# Varying a minibinder against a Streptomyces acyl carrier protein

The target is an acyl carrier protein from Streptomyces, or possibly one domain of it: MGSQIVEEFTEAWLKDLLQSHFQIDPTKMEGAVRFSDLELDSIAVMELIVVIEEQTGIDVQESLLEKMNLDTTLAEAVAAVDQVLRMAGAATKNDA

The starting design is a minibinder of 85 residues: SNKLEENKREKAKLKRKLKDHKAVLAALKDGIVADDLSKNSKRFLRMVAKKKNAKKSKKKFAKFLKRVIAELEKGIVELKAKIAQ

A model of the two together, with the target as the first chain:
């Protein structure tokens, strides 16, 4: 299970990424937290977007760079990524 | 009171972030890599370099880089404003 491409982008997955890649204390990720509440800066958020693209295999950078910032909550970030991934899936289906 | 001391600590933290953001910007625009970049900023620059090599279209990479630079410049402005408070 742990080595496969991420099939669903969830808040639990995002929290795991923040803990493993950015060394964020998991106890600080409870409730409606924003990236700024985790003491992340603009560089860290941009890096997160690059990591999300690498993990999902889908080119999401431009859409997410416009939608995700320091004021974004973790839940809002999950929703933004999920929306972009759904649009990518829809575009692939239409291209067929 | 402890409020003055906390304010000084917060400003010092912001100034370190500002210096780091400026150094990352210089690396992306001019290729000048400072020795005292934070661990996170060094990692980010390596990821950008990796994306340059991985992108099949130079146009897509240039658009990505332009957006990253714009977000850095915005972040620098915001950090300067917070420090000035």
């Amino acid at each position: 299970m742990g080595s496969q491409i991420v099939e669903e982008f969830t808040e639990a997955w995002l929290k795991d990424l923040l803990q493993s890649h950015f060394q964020i204390d998991p106890t600080k990720m409870e409730g409606a937290v924003r990236f700024s509440d985790l003491e992340l800066d603009s560089i860290a958020v941009m890096e997160l977007i690059v990591v999300i693209e690498e993990q999902t295999g889908i080119d999401v950078q431009e859409s997410l760079l416009e939608k995700m910032n320091l004021d974004t909550t973790l839940a809002e970030a999950v929703a933004a990524v999920d929306q972009v991934l759904r649009m990518a899936g829809a575009a692939t289906k239409n291209d067929a | 009171s402890n409020k003055l001391e906390e304010n000084k600590r917060e400003k010092a933290k912001l100034k370190r972030k500002l210096k780091d953001h400026k150094a990352v910007l210089a690396a992306l625009k001019d290729g000048i890599v400072a020795d005292d970049l934070s661990k996170n900023s060094k990692r980010f620059l390596r990821m950008v370099a990796k994306k340059k090599n991985a992108k099949k279209s130079k146009k897509k990479f240039a658009k990505f880089l332009k957006r990253v630079i714009a977000e850095l410049e915005k972040g620098i402005v915001e950090l300067k404003a917070k420090i000035a408070q």

The site is largely helical. The target's I43, M46, V50 and L65 form a hydrophobic surface, bordered by its acidic E39, D41, E47, E53, D59 and E62. Three binder helices face it: helix 1 lies by the target's D41 and I43, helix 2 by its E47 and V50, and helix 3 by its M46 and L65.

All structures here are computed, and so is every verdict on whether a change strengthens, weakens or preserves binding; nothing is measured. Each mutant is made from, and compared with, the best design so far, called the working design.

## E71F

What does E71F do to the bound state? It is predicted to stabilise it greatly. Glutamate at this helix 3 position touches only the target's M46, whereas phenylalanine also reaches its S42, V45, I49, L65 and M68. A nonpolar ring probably suits this mostly greasy patch better than a carboxylate, which is costly to take out of water. E71F joins the working design.

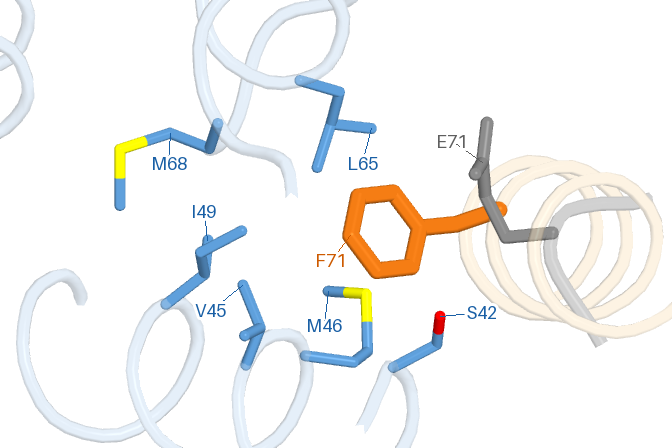
E71F, with the old side chain in gray, the new one in orange, and target residues S42, V45, M46, I49, L65 and M68 in blue. In every panel, a dashed line is a polar contact in that particular model; the discussion ignores those that don't recur across predictions.

## K51I and F71H

Do K51I and F71H help or hurt? They hurt predicted binding badly. On helix 2, isoleucine stays against the target's V50 but cannot keep lysine's salt bridge to its E53. Histidine, smaller and more polar than phenylalanine, retains only the target's M46 and L65, and the binder shifts. Either change could be responsible, and neither is kept.

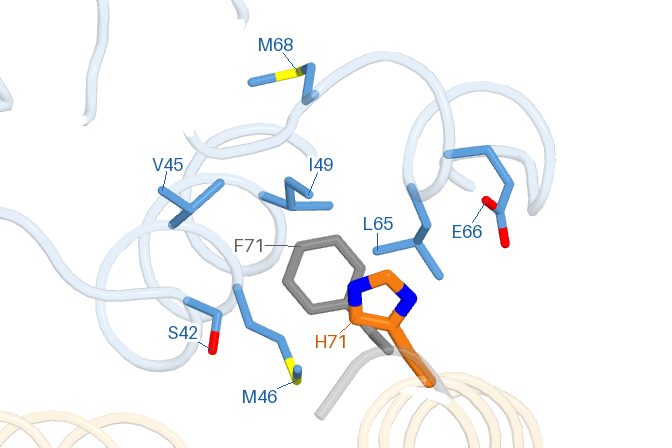
F71H near the target's V45, M46, I49, L65 and M68.

## K51Y and G75N

How does a mutant with K51Y and G75N compare with the working design? It is predicted to underperform. Tyrosine rests against the target's V50 and E54, giving up the salt bridge to its E53. Asparagine on helix 3, like the glycine before it, only grazes the target's S42. Losing a positive charge beside acidic residues may be the cost, though the pairing leaves that open.

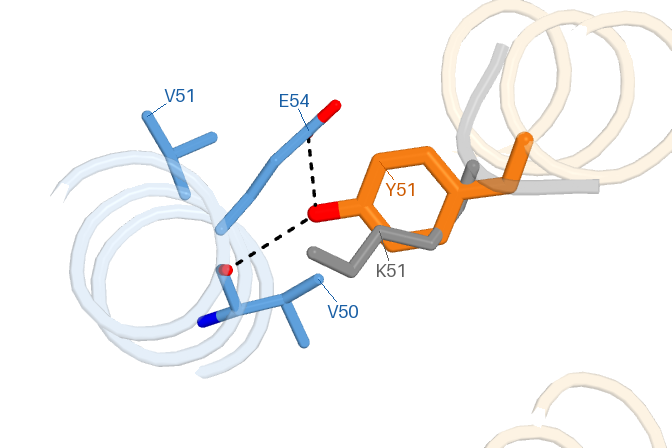
K51Y by the target's V50, V51 and E54, with the old binder laid onto the new pose.

## K17H and V24T

How do K17H and V24T, both on helix 1, affect the complex? The modelled complex is destabilised. Lysine lies against the target's D41, while histidine finds no lasting partner. Threonine preserves valine's contact with the target's I43 but brings a hydroxyl to a hydrophobic neighbour. The binder's K13 also loses its salt bridge to the target's E39. Any of these might contribute.

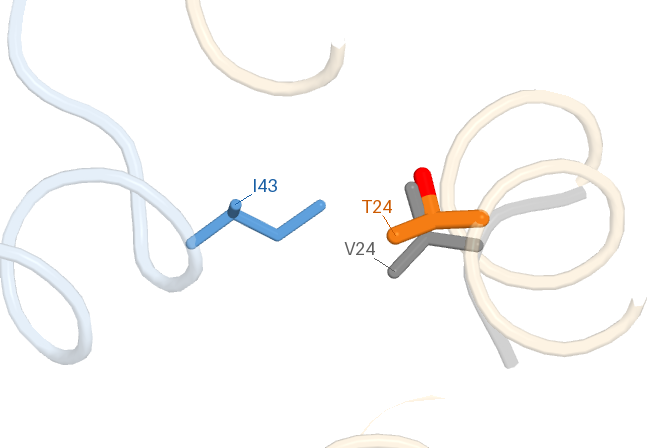
V24T next to the target's I43.

## F44L and F71E

Is combining F44L with F71E a help or a hindrance? It is a large hindrance to computed binding. F44 on helix 2 spans the target's I43, M46 and E47, of which leucine keeps only M46. Restoring glutamate at binder position 71 shrinks that footprint to the same methionine, and the binder moves. Thinner hydrophobic cover at both places is the likely cause.

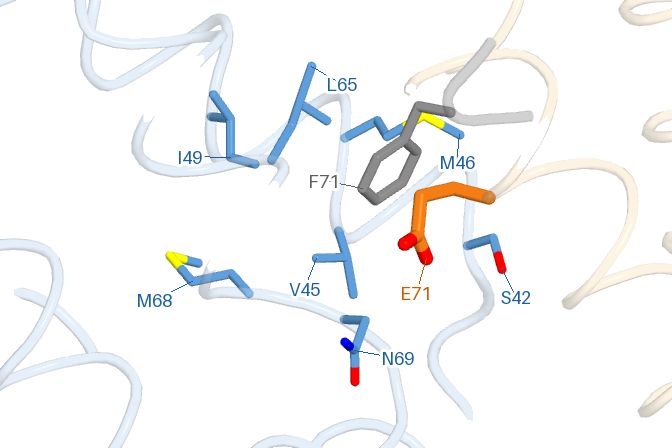
F71E beside the target's S42, V45, M46, I49, L65 and M68.

## N40L and M47F

Where do N40L and M47F leave the binder relative to the working design? They are predicted to leave it far behind. Both sit on helix 2. Leucine loses asparagine's faint touch on the target's E47, while phenylalanine keeps methionine's partners, the target's E47 and V50, and adds its M46. Yet the binder shifts, and its F44, F64 and F71 all give up contact, so the extra ring may disturb the surrounding fit.

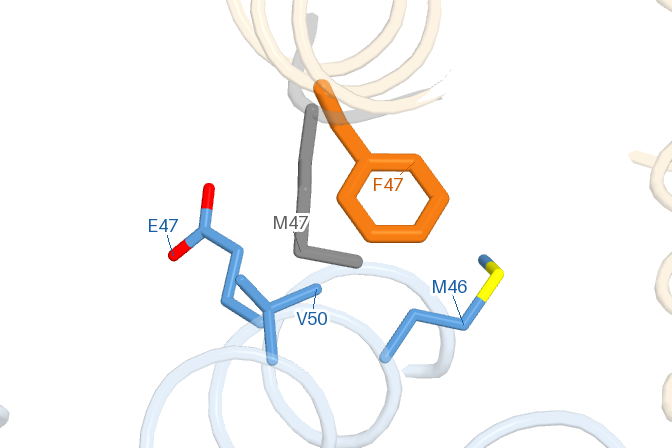
M47F by the target's M46, E47 and V50, with the old binder laid onto the new pose.

## R67V and F71M

What is the impact of R67V and F71M on the bound state? It is expected to be much less stable. R67 on helix 3 hydrogen-bonds to the backbone of the target's V60, pairs with its E62 and lies along its Q61 and L65. Short, uncharged valine reaches only the last of these. Methionine covers just the target's V45 and M46 within the ring's former patch, so both changes plausibly cost something.

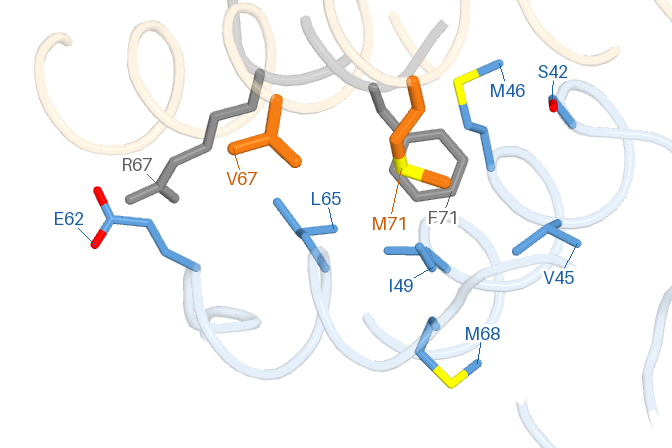
F71M and R67V among the target's V45, M46, E62 and L65.

## R43W and M47S

Do R43W and M47S help or hurt? They are predicted to hurt a great deal. On helix 2, arginine forms a salt bridge with the target's E47, which tryptophan exchanges for contact with the target's H21. Serine hydrogen-bonds to that glutamate but loses methionine's contact with the target's V50. The new bond probably cannot repay both the charge pair and the hydrophobic cover.

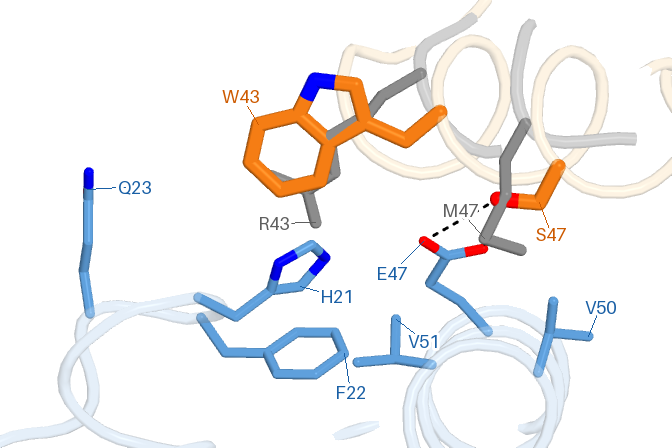
R43W and M47S with the target's H21, F22, E47 and V50.

## K17W and V68A

How does a mutant carrying K17W and V68A measure up? It is predicted to outperform the working design. Where lysine meets only the target's D41, tryptophan spreads across its S36, E39, L40, D41 and L70. Alanine on helix 3 keeps valine's contact with the target's M46. The broad indole over this mostly loop surface is a plausible source of the gain, although this pair alone cannot assign credit. Both changes are carried forward.

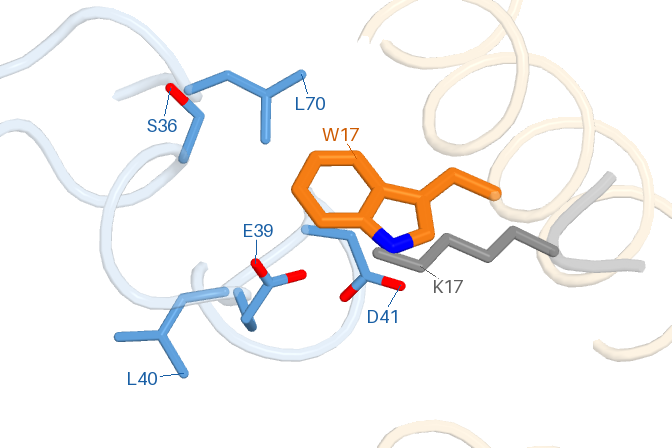
K17W against the target's S36, E39, L40, D41 and L70.

## F71M

What does F71M alone do to the complex? It strongly destabilises the modelled complex. In the current working design, phenylalanine touches the target's S42, V45, M46 and L65, and methionine holds only the latter pair. Since methionine is also nonpolar, the result suggests that the ring's breadth and rigidity matter along with its hydrophobicity.

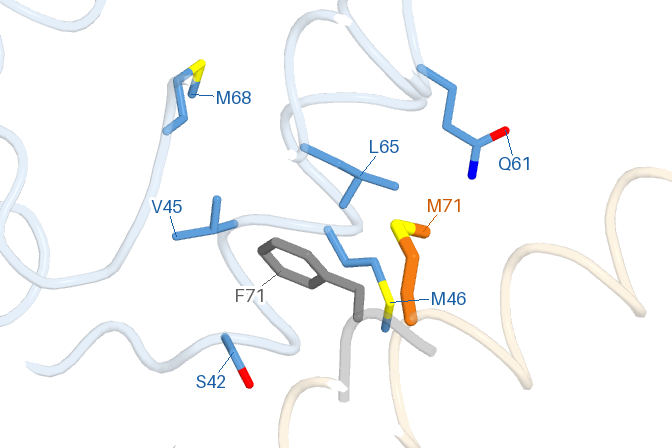
F71M beside the target's S42, V45, M46 and L65.

## W17H

Does W17H help or hurt? It sharply hurts predicted binding. Tryptophan's wide contact around the target's E39 to D41 loop dwindles to a graze of D41. This single change isolates the value of the binder's W17: histidine is aromatic too, but is apparently too small or too polar to cover the same ground.

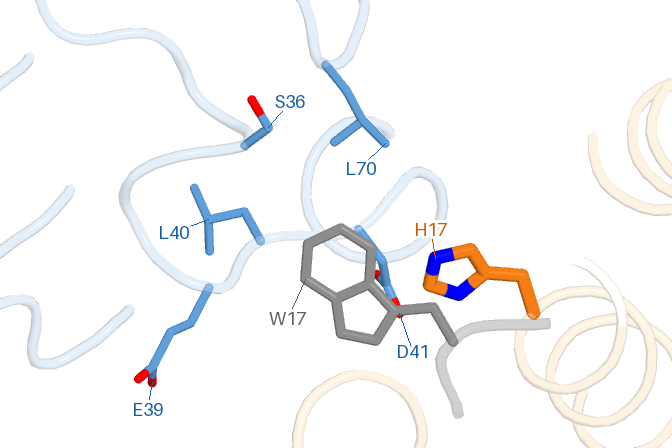
W17H near the target's S36, E39, L40, D41 and L70.

## N40S and F44I

How do N40S and F44I fare against the working design? The mutant is expected to bind less well. Serine, like asparagine, only skims the target around D41 and E47. Isoleucine meets the same target residues as phenylalanine: I43, M46 and E47. The binder's R43, F64 and R67 lose some contact, but the contacts at the changed positions do not explain the result.

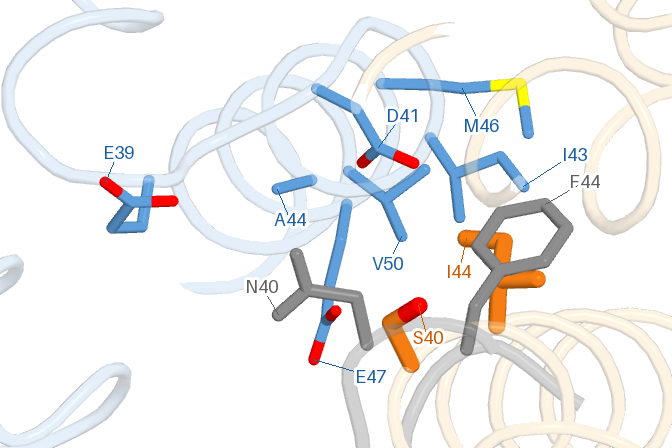
F44I and N40S with the target's D41, I43, M46 and E47.

## W17K and F44L

How does the bound state respond to W17K and F44L? It is computed to lose stability. Lysine merely brushes the target's E39 and D41, abandoning tryptophan's wider patch. Leucine this time retains phenylalanine's partners, the target's I43, M46 and E47. The missing indole is the more visible loss, though F44L may also play a part.

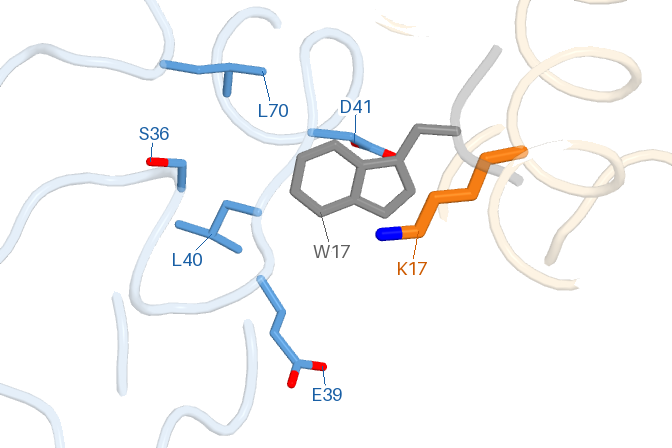
W17K by the target's S36, E39, L40, D41 and L70.

## N40Q and R67V

Do N40Q and R67V aid or impair binding? They are predicted to impair it severely. Glutamine stays marginal, just reaching the target's E47. Arginine now forms a salt bridge with the target's D59 and lies against its Q61 and L65, whereas valine touches only its E62. Losing a long cation at this acidic edge seems the likelier cause, although R67V is not isolated here.

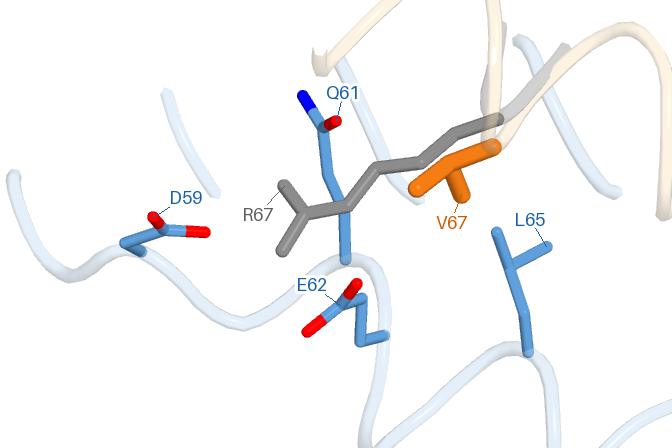
R67V near the target's D59, Q61, E62 and L65.

## D20Y and F64Y

How does a mutant with D20Y and F64Y compare? It is predicted to roughly match the working design. On helix 1, D20Y removes a negative charge close to the target's D41, and the new ring hardly reaches its I43. On helix 3, F64Y keeps the target's V50 but loses its M46. The effects may cancel, or both may be small. Neither change is kept.

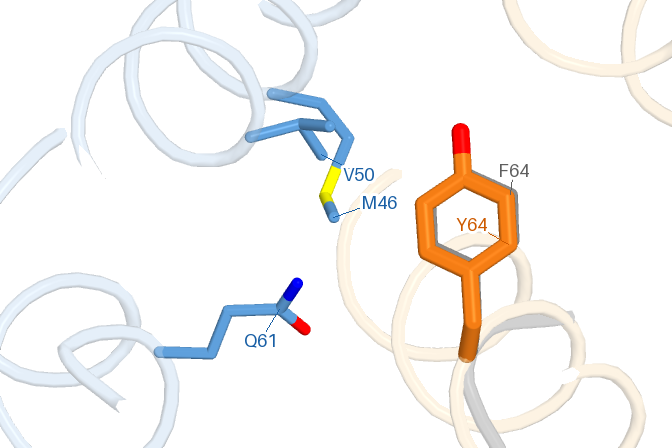
F64Y beside the target's M46, V50 and Q61.

## R67W and F71Q

What effect do R67W and F71Q have on the bound state? They are predicted to destabilise it. Tryptophan lies on the target's M46, V50 and Q61 but forfeits the salt bridge to its D59. Polar glutamine keeps the target's M46 and L65 while losing its S42 and V45. The drop is milder than in other mutants that replace F71, perhaps because tryptophan restores some hydrophobic cover.

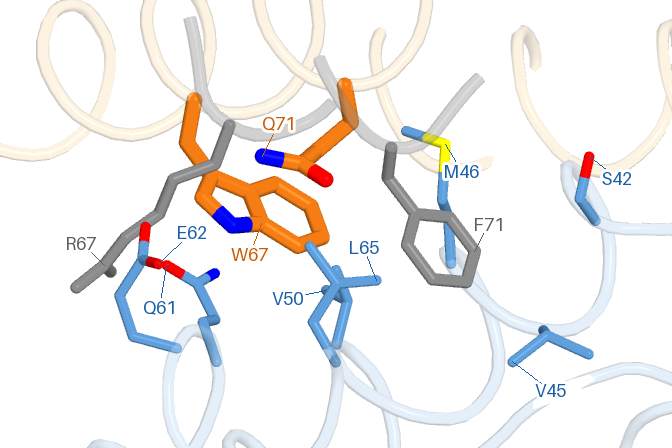
R67W and F71Q among the target's V45, M46, V50, Q61 and L65.

## F64L and E78M

Do F64L and E78M help or hurt? They help predicted binding. Leucine only skims the target's M46 and V50, where phenylalanine sat more closely. Further along helix 3, methionine settles against the target's N69 and D71, whereas glutamate scarcely reached N69. Adding contact while removing a negative charge near an aspartate could explain the gain, but the two changes are not separated. Both enter the working design.

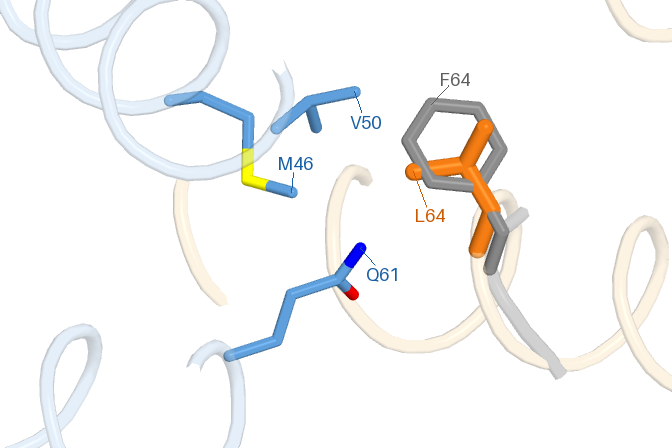
F64L next to the target's M46, V50 and Q61.

## G75Q

How does G75Q stand against the working design? It is predicted to fall far short. Glutamine presses against the target's S42 and hydrogen-bonds to it, where glycine hardly made contact. Meanwhile the binder's W17 loses the target's S36 and E39, and the binder's R67 loses its hydrogen bond to the target's Q61. Added bulk here may unsettle the wider interface, so a new hydrogen bond need not mean a net gain.

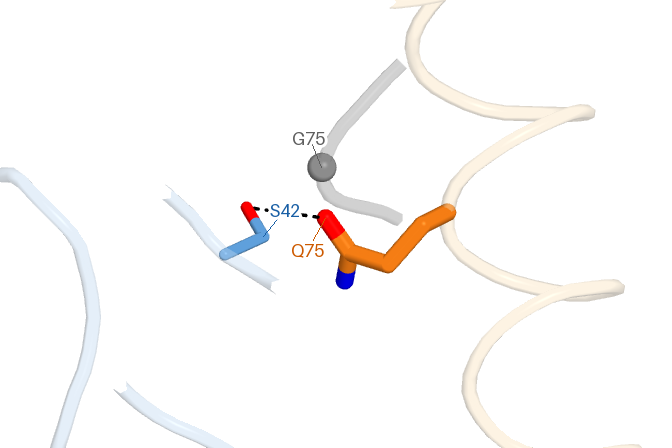
G75Q beside the target's S42.

## The resulting design

The best design overall carries K17W, F64L, V68A, E71F and E78M, and is predicted to bind far better than the start.

Its sequence is: SNKLEENKREKAKLKRWLKDHKAVLAALKDGIVADDLSKNSKRFLRMVAKKKNAKKSKKKFAKLLKRAIAFLEKGIVMLKAKIAQ

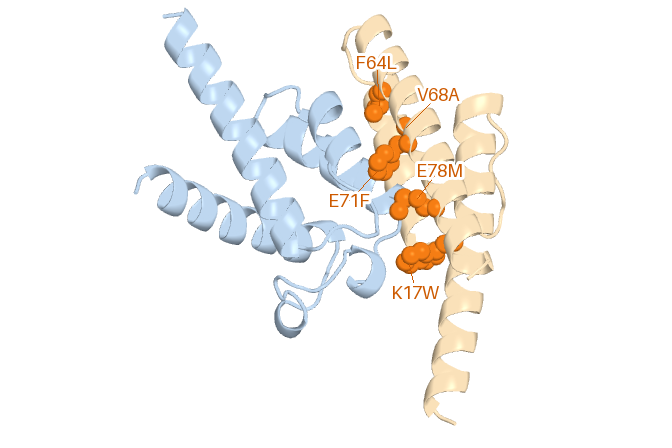
The whole final complex, with the target in pale blue, the binder in pale orange and the side chains that differ from the start as orange spheres.

## What this target wants from a binder

The predictions favor two aromatic anchors, each supported by a single change: phenylalanine at binder position 71, over the target's S42, V45, M46 and L65, and tryptophan at position 17, over its S36, E39 and D41. The binder's V24, F44, M47 and L72 complete the hydrophobic cover of the target's I43, M46 and V50.

Around the acidic rim, the predictions favor long, positive side chains: the binder's R43 by the target's E47, K51 by its E53 or E54, and R67 by its D59 or E62. That evidence comes from paired changes, as does the support for leucine at binder position 64, alanine at 68 and methionine at 78.

They disfavor smaller or more polar replacements for either anchor, removal of those positive charges, and bulk at binder position 75, where glycine fares best of the residues tried.